The starting design was a nanobody, a single antibody domain, set against a bacterial YqgF/RNase H-like domain-containing protein. All the structures here came from a model, and every effect on binding was predicted from those structures, with nothing measured. Residues are numbered sequentially along each chain, without an antibody numbering scheme.

Target sequence: MILGFDPGRDKCGLAVKGKDQEISYHQVIPSDQAIATIKRLSQQFPIETIVMGNQTTSKQWQGKIREVISAPIPIVLVDERYSTLEARDRYWQMYPPKGLQRLIPQGMRQPPRPIDDIVAILLIERL

Starting nanobody: EVQLVESGGGVVQPGGSLRLSCVASRIIVRDRPMAWYRQTPGNQRDWLATIFPDGDTVYADSVKGRFTVSRDNAKNTVYLQMNSLRPEDTALYYCRDNDEDYWGQGTLVTVSS

The two are predicted to dock like this:
């Protein structure tokens, strides 16, 4: 199974892709809870690979993950450019607009919640 | 509109135990991750524990094995059982709704001999 991680200053996105290509877990979590949550997900699911965006803070996050996960799970960095724009479009595909939202063109609609979890899904798909 | 009300704080001797309660209104605690934090003067709030909708829990290393987060869905209440308390556990303790970023007003715990 593959763990996707979209780190952020305040909120992080996490996703787990199952053996059947289904998303078994996706959540937006506070960043100070991310490492403990990654550790628990690695114990709950047979994670073979961790995928994250190639950002300036990626090395710091990799170090923190290495401190809590003893298994030699590879951490793969992927190109995260435009992933937020793709995640916005993906949100509306996963959660079709209702009522007056349908009158707003998709490119102008803003998701009603953080979508870092959907970014994490897209990072897995870029692997 | 959302209210989180912490209670159960007080003064306790080192090695003692306390159970904190967080009663929620206008949200349902079983439907979102709920967390406990604490704060000492001059410092940022420190994350302690989270309970997820499925009942899974995660803990900060500083409290793992001593603190237990739980909930009672019928009472719409989240608990923090704190055992083996130390003077460094003295702080203002907060309940948080992770999804909507709502916080309670806090309940004070003082661990002093």
């Amino acid at each position: 199974m593959i763990l996707g991680f979209d780190p952020g200053r305040d909120k992080c996105g996490l996703a787990v892709k199952g053996k059947d290509q289904e998303i078994s877990y996706h959540q937006v979590i506070p960043s100070d809870q991310a490492i403990a949550t990654i550790k628990r997900l690695s114990q709950q699911f047979p994670i073979e690979t961790i995928v994250m965006g190639n950002q300036t803070t990626s090395k710091q996050w990799q170090g923190k993950i290495r401190e809590v996960i003893s298994a030699p799970i590879p951490i793969v960095l992927v190109d995260e450019r435009y992933s937020t724009l793709e995640a916005r479009d993906r949100y509306w595909q996963m959660y079709p607009p209702k009522g007056l939202q349908r009158l707003i063109p998709q490119g102008m609609r803003q998701p009603p919640r953080p979508i870092d979890d959907i970014v994490a899904i897209l990072l897995i798909e870029r692997l | 509109e959302v209210q989180l009300v912490e209670s159960g704080g007080g003064v306790v001797q080192p090695g003692g135990s306390l159970r904190l309660s967080c009663v929620a209104s206008r949200i349902i605690v079983r439907d979102r991750p709920m967390a406990w934090y604490r704060q000492t003067p001059g410092n940022q709030r420190d994350w302690l524990a989270t309970i997820f909708p499925d009942g899974d829990t995660v803990y900060a290393d500083s409290v793992k094995g001593r603190f237990t987060v739980s909930r009672d869905n019928a009472k719409n209440t989240v608990y923090l059982q704190m055992n083996s308390l130390r003077p460094e556990d003295t702080a203002l303790y907060y309940c948080r709704d992770n999804d909507e970023d709502y916080w309670g007003q806090g309940t004070l715990v003082t661990v002093s001999s």

The nanobody lay against a target helix and the strands beside it, using its framework as well as its binding loops, the CDRs. At the center was the target's Gln33, which hydrogen bonded to the binder's Tyr37 (framework), Thr50 (CDR2) and Asn98 (CDR3). Tyr37 also bonded to the target's Asp32, while framework Trp47 rested on the target's Gln33 and Ala36.

On one side, CDR2 met the target's Arg40, with Val58 leaning on it and Asp56 forming a salt bridge. On the other, CDR3 covered the target's Pro30 with Arg96 and Asn98, and held its Lys11 through an Asp101 salt bridge and a backbone hydrogen bond involving Asn98. The binder's Lys64 sat near a like charge, the target's Lys39.

The first step was Phe52Tyr, in CDR2. Where this substitution was made, the binder's predicted affinity fell steeply. Phe52 had only grazed the target's Tyr25 and Thr37, yet with tyrosine the model could no longer place the binder with confidence. Tyrosine adds just a hydroxyl to the ring, which may have lacked room or a hydrogen-bonding partner.

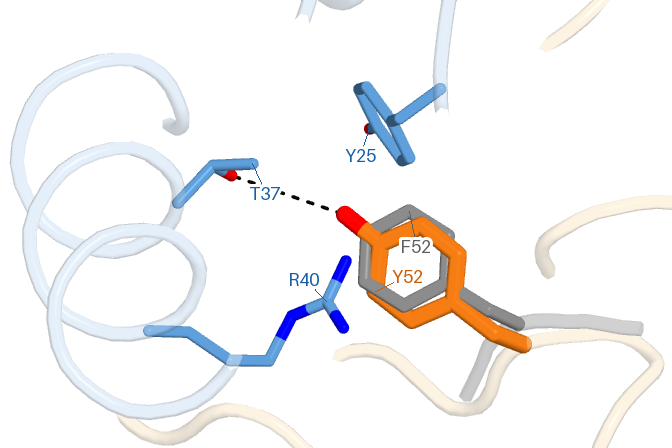
Phe52Tyr near the target's Tyr25, Thr37 and Arg40, with the old side chain in gray, the new one in orange and target residues in blue. These views use one predicted model apiece and draw its polar contacts as dashes; the text counts only contacts that most of the models share.

Introducing Thr50Ala in CDR2 together with Asp99Phe in CDR3 greatly decreased the predicted affinity. Thr50 had hydrogen bonded to the target's Gln33, while Asp99 had only brushed its Lys11. The variant gave no reliable complex. Alanine has no hydroxyl for that bond, and phenylalanine brings a large, oily ring in place of a charge, so either could have been responsible.

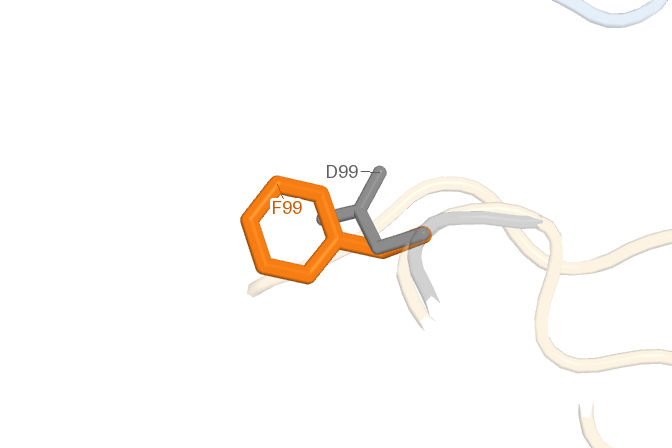
Asp99Phe, overlaid on the earlier design's pose, with no target residue close enough to show.

Next came Phe52Ile. According to the model, it probably lowered affinity by a wide margin. The light contact with the target's Tyr25 and Thr37 gave way to an uncertain binding position. Isoleucine is hydrophobic like phenylalanine, but branched where the ring is flat, which suggests that greasiness alone was not enough here.

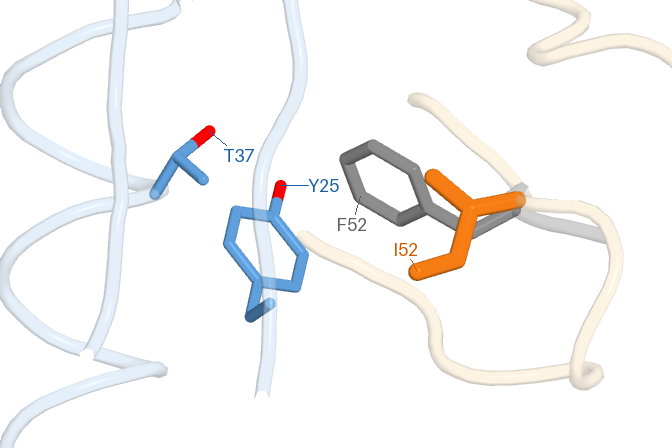
Phe52Ile, overlaid on the earlier pose beside the target's Tyr25 and Thr37.

The predicted outcome of Phe52Asp for engagement of the target was a heavy loss. An acid might seem a good neighbor for the target's Arg40, but the model found no convincing arrangement. With tyrosine, isoleucine and aspartate all faring badly, the shape of the plain ring seemed to matter more than its faint contacts implied.

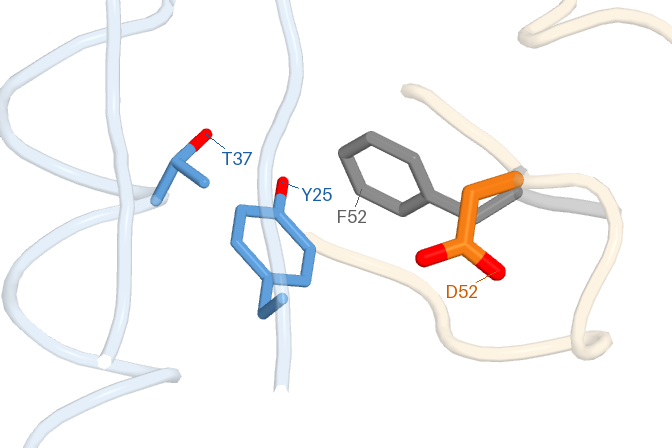
Phe52Asp, overlaid on the earlier pose beside the target's Tyr25 and Thr37.

Thr57Arg, further along CDR2, left predicted affinity about as it was. Threonine had scarcely reached the target's Arg40, and arginine did no more. The new positive charge presumably pointed far enough away to avoid repulsion. The substitution was not kept.

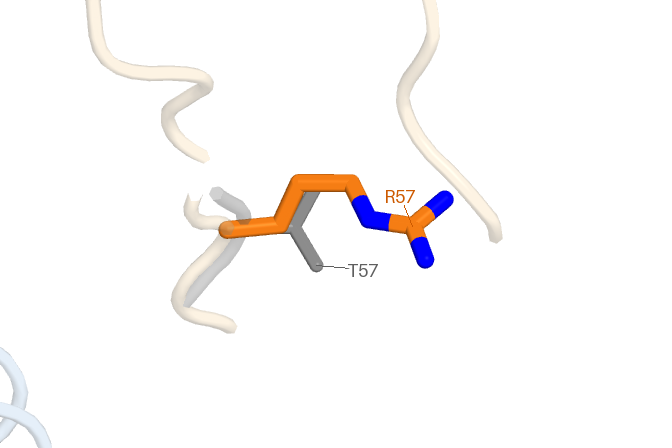
Thr57Arg, with no target residue near enough to be drawn.

Where Asp101Ile was made in CDR3, modelled affinity dropped sharply. Asp101 had formed a salt bridge with the target's Lys11, and the variant had no dependable pose. Isoleucine offers nothing to a lysine's charged tip, so the result suggests that this ion pair helped anchor the CDR3 side.

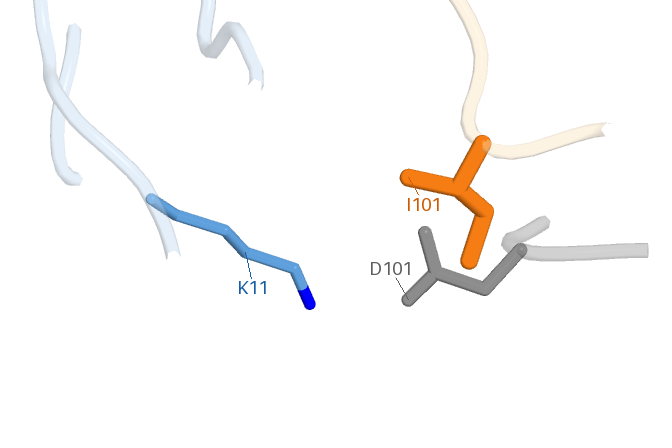
Asp101Ile and the target's Lys11.

Introducing Val58Ile into CDR2 increased the binder's predicted affinity. Valine had rested against the target's Arg40. Isoleucine, one carbon larger, kept that contact and also reached Ala36 on the same helix, while the binder's Phe52 now settled against Arg40 too. An arginine has a hydrocarbon stem that nonpolar groups can cover, and the extra carbon probably filled space between that stem and the small alanine. This became the best design so far and the base for the next step.

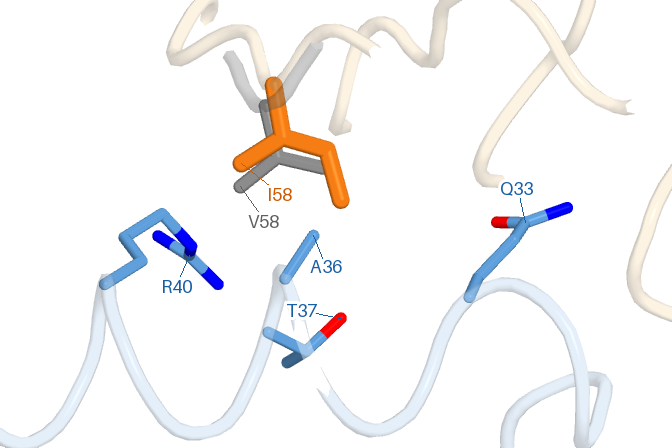
Val58Ile among the target's Gln33, Ala36, Thr37 and Arg40.

Per the model, Arg32Asn in CDR1 probably lowered affinity relative to the best design so far. Neither the arginine nor the asparagine made a lasting contact with the target, so the contacts do not explain the result. Arg32 stayed.

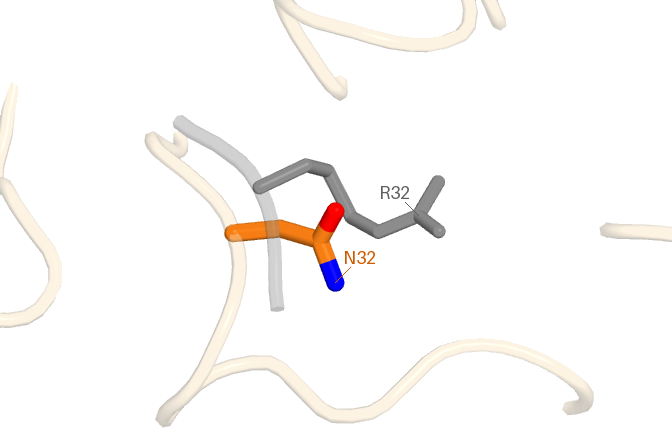
Arg32Asn, with no target residue within drawing distance.

For Thr50His, the computed outcome was a large loss in engagement of the target. Thr50 had been hydrogen bonded to the target's Gln33, and with histidine the model could not settle on a complex. Histidine can make hydrogen bonds too, but its ring is much bulkier and holds its polar atoms further out. Taken with the earlier variant containing alanine, this suggests that the position needed a small side chain with a well-placed polar group.

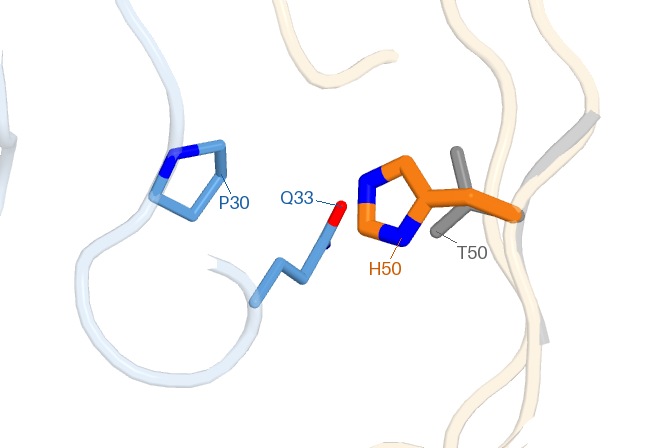
Thr50His, overlaid on the earlier pose near the target's Pro30 and Gln33.

The next step paired Pro33Thr in CDR1 with Glu100Asp in CDR3, and together they improved predicted affinity. The binder's Pro33 had only skimmed the target's Gln27, whereas threonine hydrogen bonded to it. Unlike proline, threonine has both a hydroxyl and a backbone NH to offer such a polar partner. Position 100 had no steady contact with either acid. The new bond is the more visible explanation, but neither substitution was tried alone, so the credit cannot be divided. Both were carried forward.

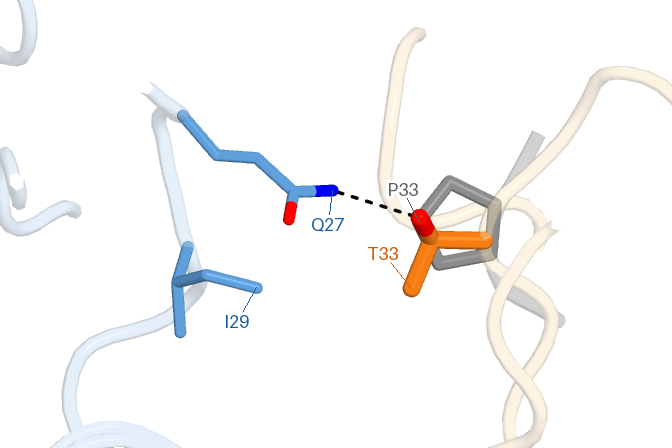
Pro33Thr next to the target's Gln27 and Ile29.

Where Ala35Val in CDR1 and Asp56Val in CDR2 were made together, predicted affinity fell far below that of the best design so far. Ala35 had sat just within reach of the target's Gln33, and Asp56 had lain against its Arg40 and formed a salt bridge with it. No trustworthy pose emerged. One valine added bulk near the central glutamine, and the other replaced a charged loop residue with a branched, nonpolar one. This step could not separate their effects.

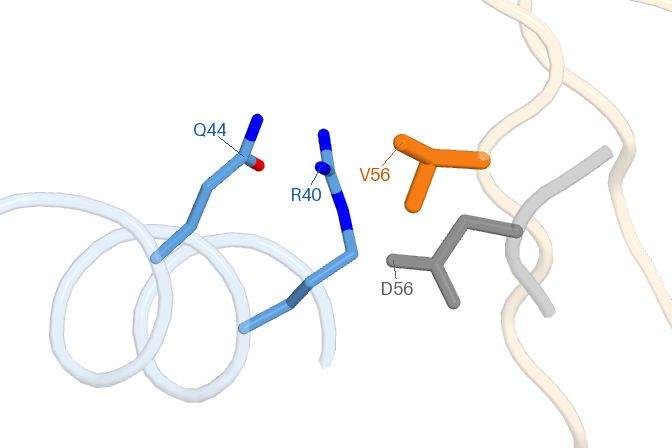
Asp56Val near the target's Arg40 and Gln44.

Introducing Phe52Tyr again, now into the best design so far, severely decreased predicted affinity. By this point Phe52 lay against the target's Arg40, a natural partner for an aromatic ring. Tyrosine can often make the same kind of contact, but the binder's placement again became uncertain, pointing once more to the hydroxyl.

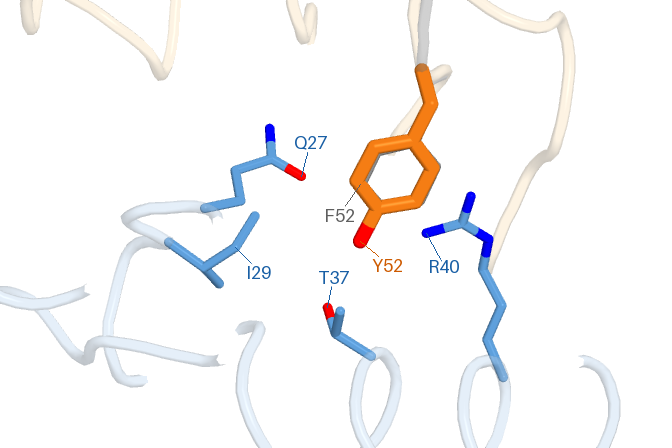
Phe52Tyr, overlaid on the earlier pose among the target's Gln27, Ile29, Thr37 and Arg40.

The model indicated that Ile58Pro probably lowered affinity a great deal. Ile58 was by now nestled against the target's Ala36, Thr37 and Arg40, and the proline variant could not be positioned reliably. Proline has less reach than isoleucine, lacks a backbone NH and restricts the chain's shape, so it may have both uncovered the target helix and distorted the end of CDR2.

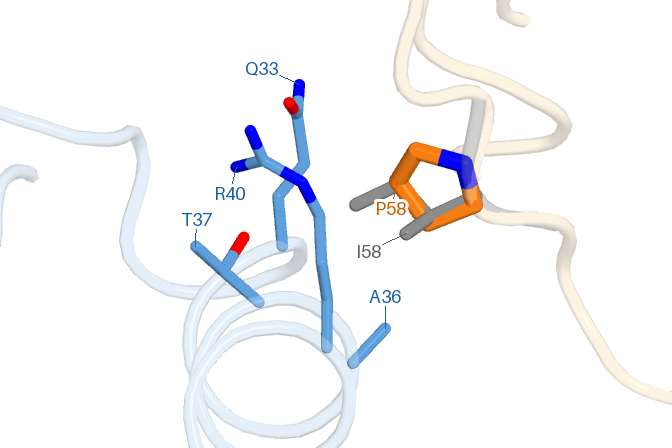
Ile58Pro, overlaid on the earlier pose by the target's Gln33, Ala36, Thr37 and Arg40.

The predicted outcome of combining Ala35Val with Phe52Leu was a steep loss. Ala35 had been at the fringe of the target's Gln33 and Phe52 against its Arg40, and the variant yielded no credible complex. Leucine lacks the flat aromatic face that suits an arginine, and valine may have crowded the center. Either or both could account for the drop.

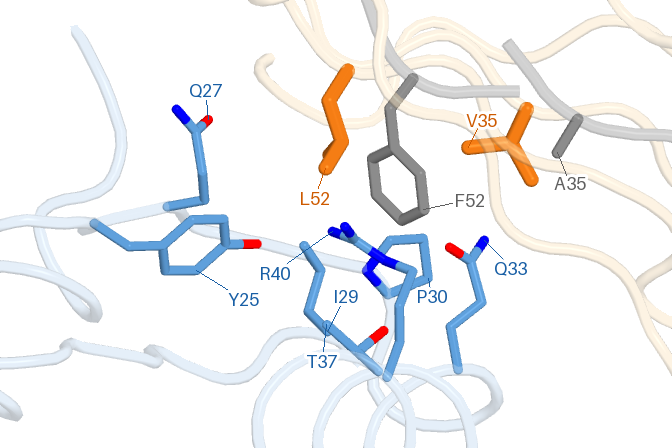
Phe52Leu and Ala35Val, with target residues including Ile29, Gln33, Thr37 and Arg40.

Asp56Gly, in CDR2, improved predicted affinity. Aspartate had both pressed against the target's Arg40 and formed a salt bridge with it, while glycine hardly touched it, so the contacts at this position do not explain the gain. Glycine permits backbone angles that other residues resist, and may have let the loop settle more comfortably around the arginine. It also suggests that losing this charge was not, in itself, what hurt the earlier variant containing Asp56Val. Gly56 joined the best design so far.

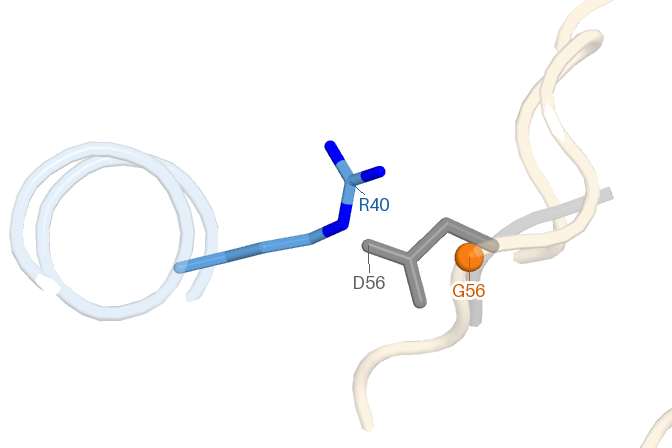
Asp56Gly beside the target's Arg40.

Where Phe52Tyr was made in this new background, computed affinity plunged. Phe52 now lay against the target's Ile29 as well as Arg40, and tyrosine again left the model without a clear pose. A polar hydroxyl would be an awkward neighbor for isoleucine, although the same substitution had fared just as badly before that contact appeared.

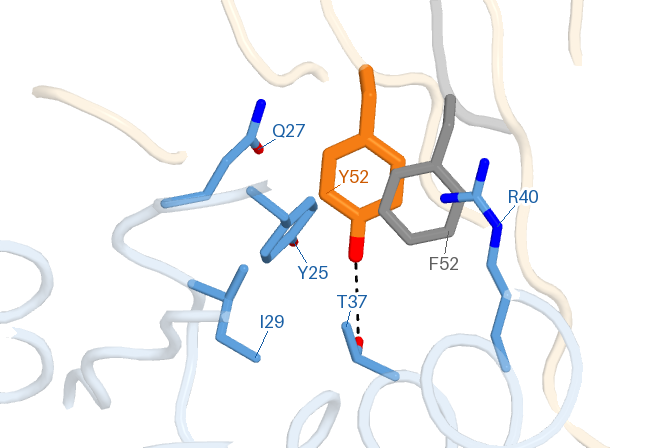
Phe52Tyr among the target's Tyr25, Gln27, Ile29, Thr37 and Arg40.

Introducing Ala35Leu into CDR1 decreased predicted affinity drastically. Alanine had made only slight contact with the target's Gln33, and leucine gave no well-defined complex. This time position 35 changed alone. Along with the variants containing valine there, it suggests that the light contact marked a tight space, where a larger side chain could disturb the hydrogen bonds around Gln33.

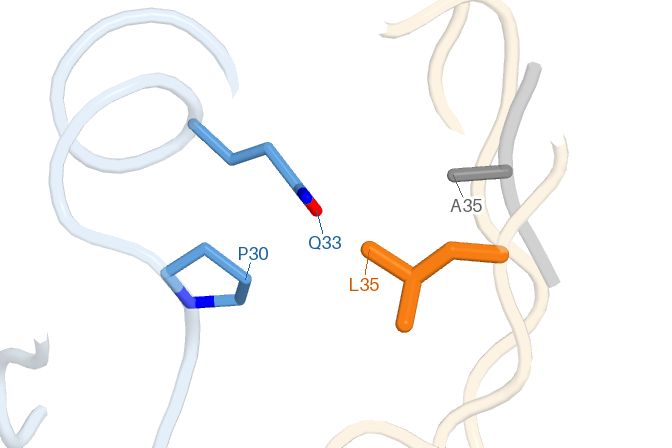
Ala35Leu near the target's Pro30 and Gln33.

The best design overall carried Pro33Thr, Asp56Gly, Val58Ile and Glu100Asp. It was predicted to bind far better than the starting nanobody, and its interface was modelled with confidence. In that model the target's Arg40 still had a salt bridge, now with the binder's Asp54, which may help explain why Asp56 could be spared.

Final nanobody: EVQLVESGGGVVQPGGSLRLSCVASRIIVRDRTMAWYRQTPGNQRDWLATIFPDGGTIYADSVKGRFTVSRDNAKNTVYLQMNSLRPEDTALYYCRDNDDDYWGQGTLVTVSS

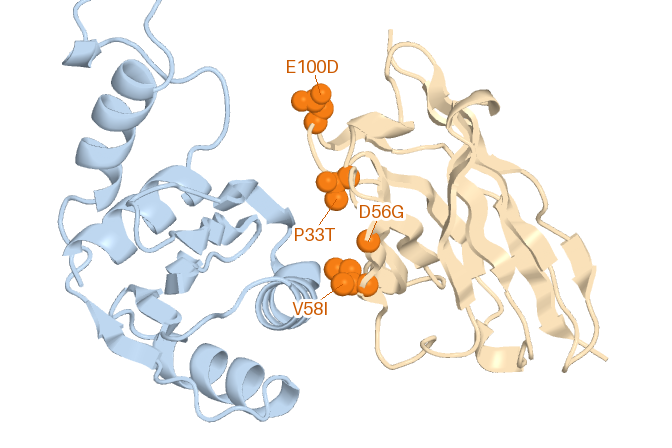
The whole final complex, with the target in pale blue, the binder in pale orange and side chains that differ from the start as orange spheres.

For this target, the predictions favor a binder that surrounds its Gln33 with hydrogen-bonding partners, here Tyr37, Thr50 and Asn98, with Trp47 lying along the helix beside them. That center appears to have little spare room, so position 50 is best kept small and polar, and position 35 as small as alanine. Toward the edges, they favor an acid at binder position 101 for the target's Lys11. A threonine at 33 can bond to the target's Gln27, though its benefit was seen only together with Asp100.

Around the target's Arg40, the predictions favor close nonpolar packing: phenylalanine at binder position 52, which also meets the target's Ile29, and isoleucine at 58, which reaches its Ala36 and Thr37. Glycine is preferred at 56, with Asp54 supplying the opposite charge. The changes to avoid are replacing Phe52, even with tyrosine, adding bulk at 35 or 50, putting proline at 58, and trading Asp101 for a hydrophobic residue. Arg32 is also worth keeping, although its contacts do not show why.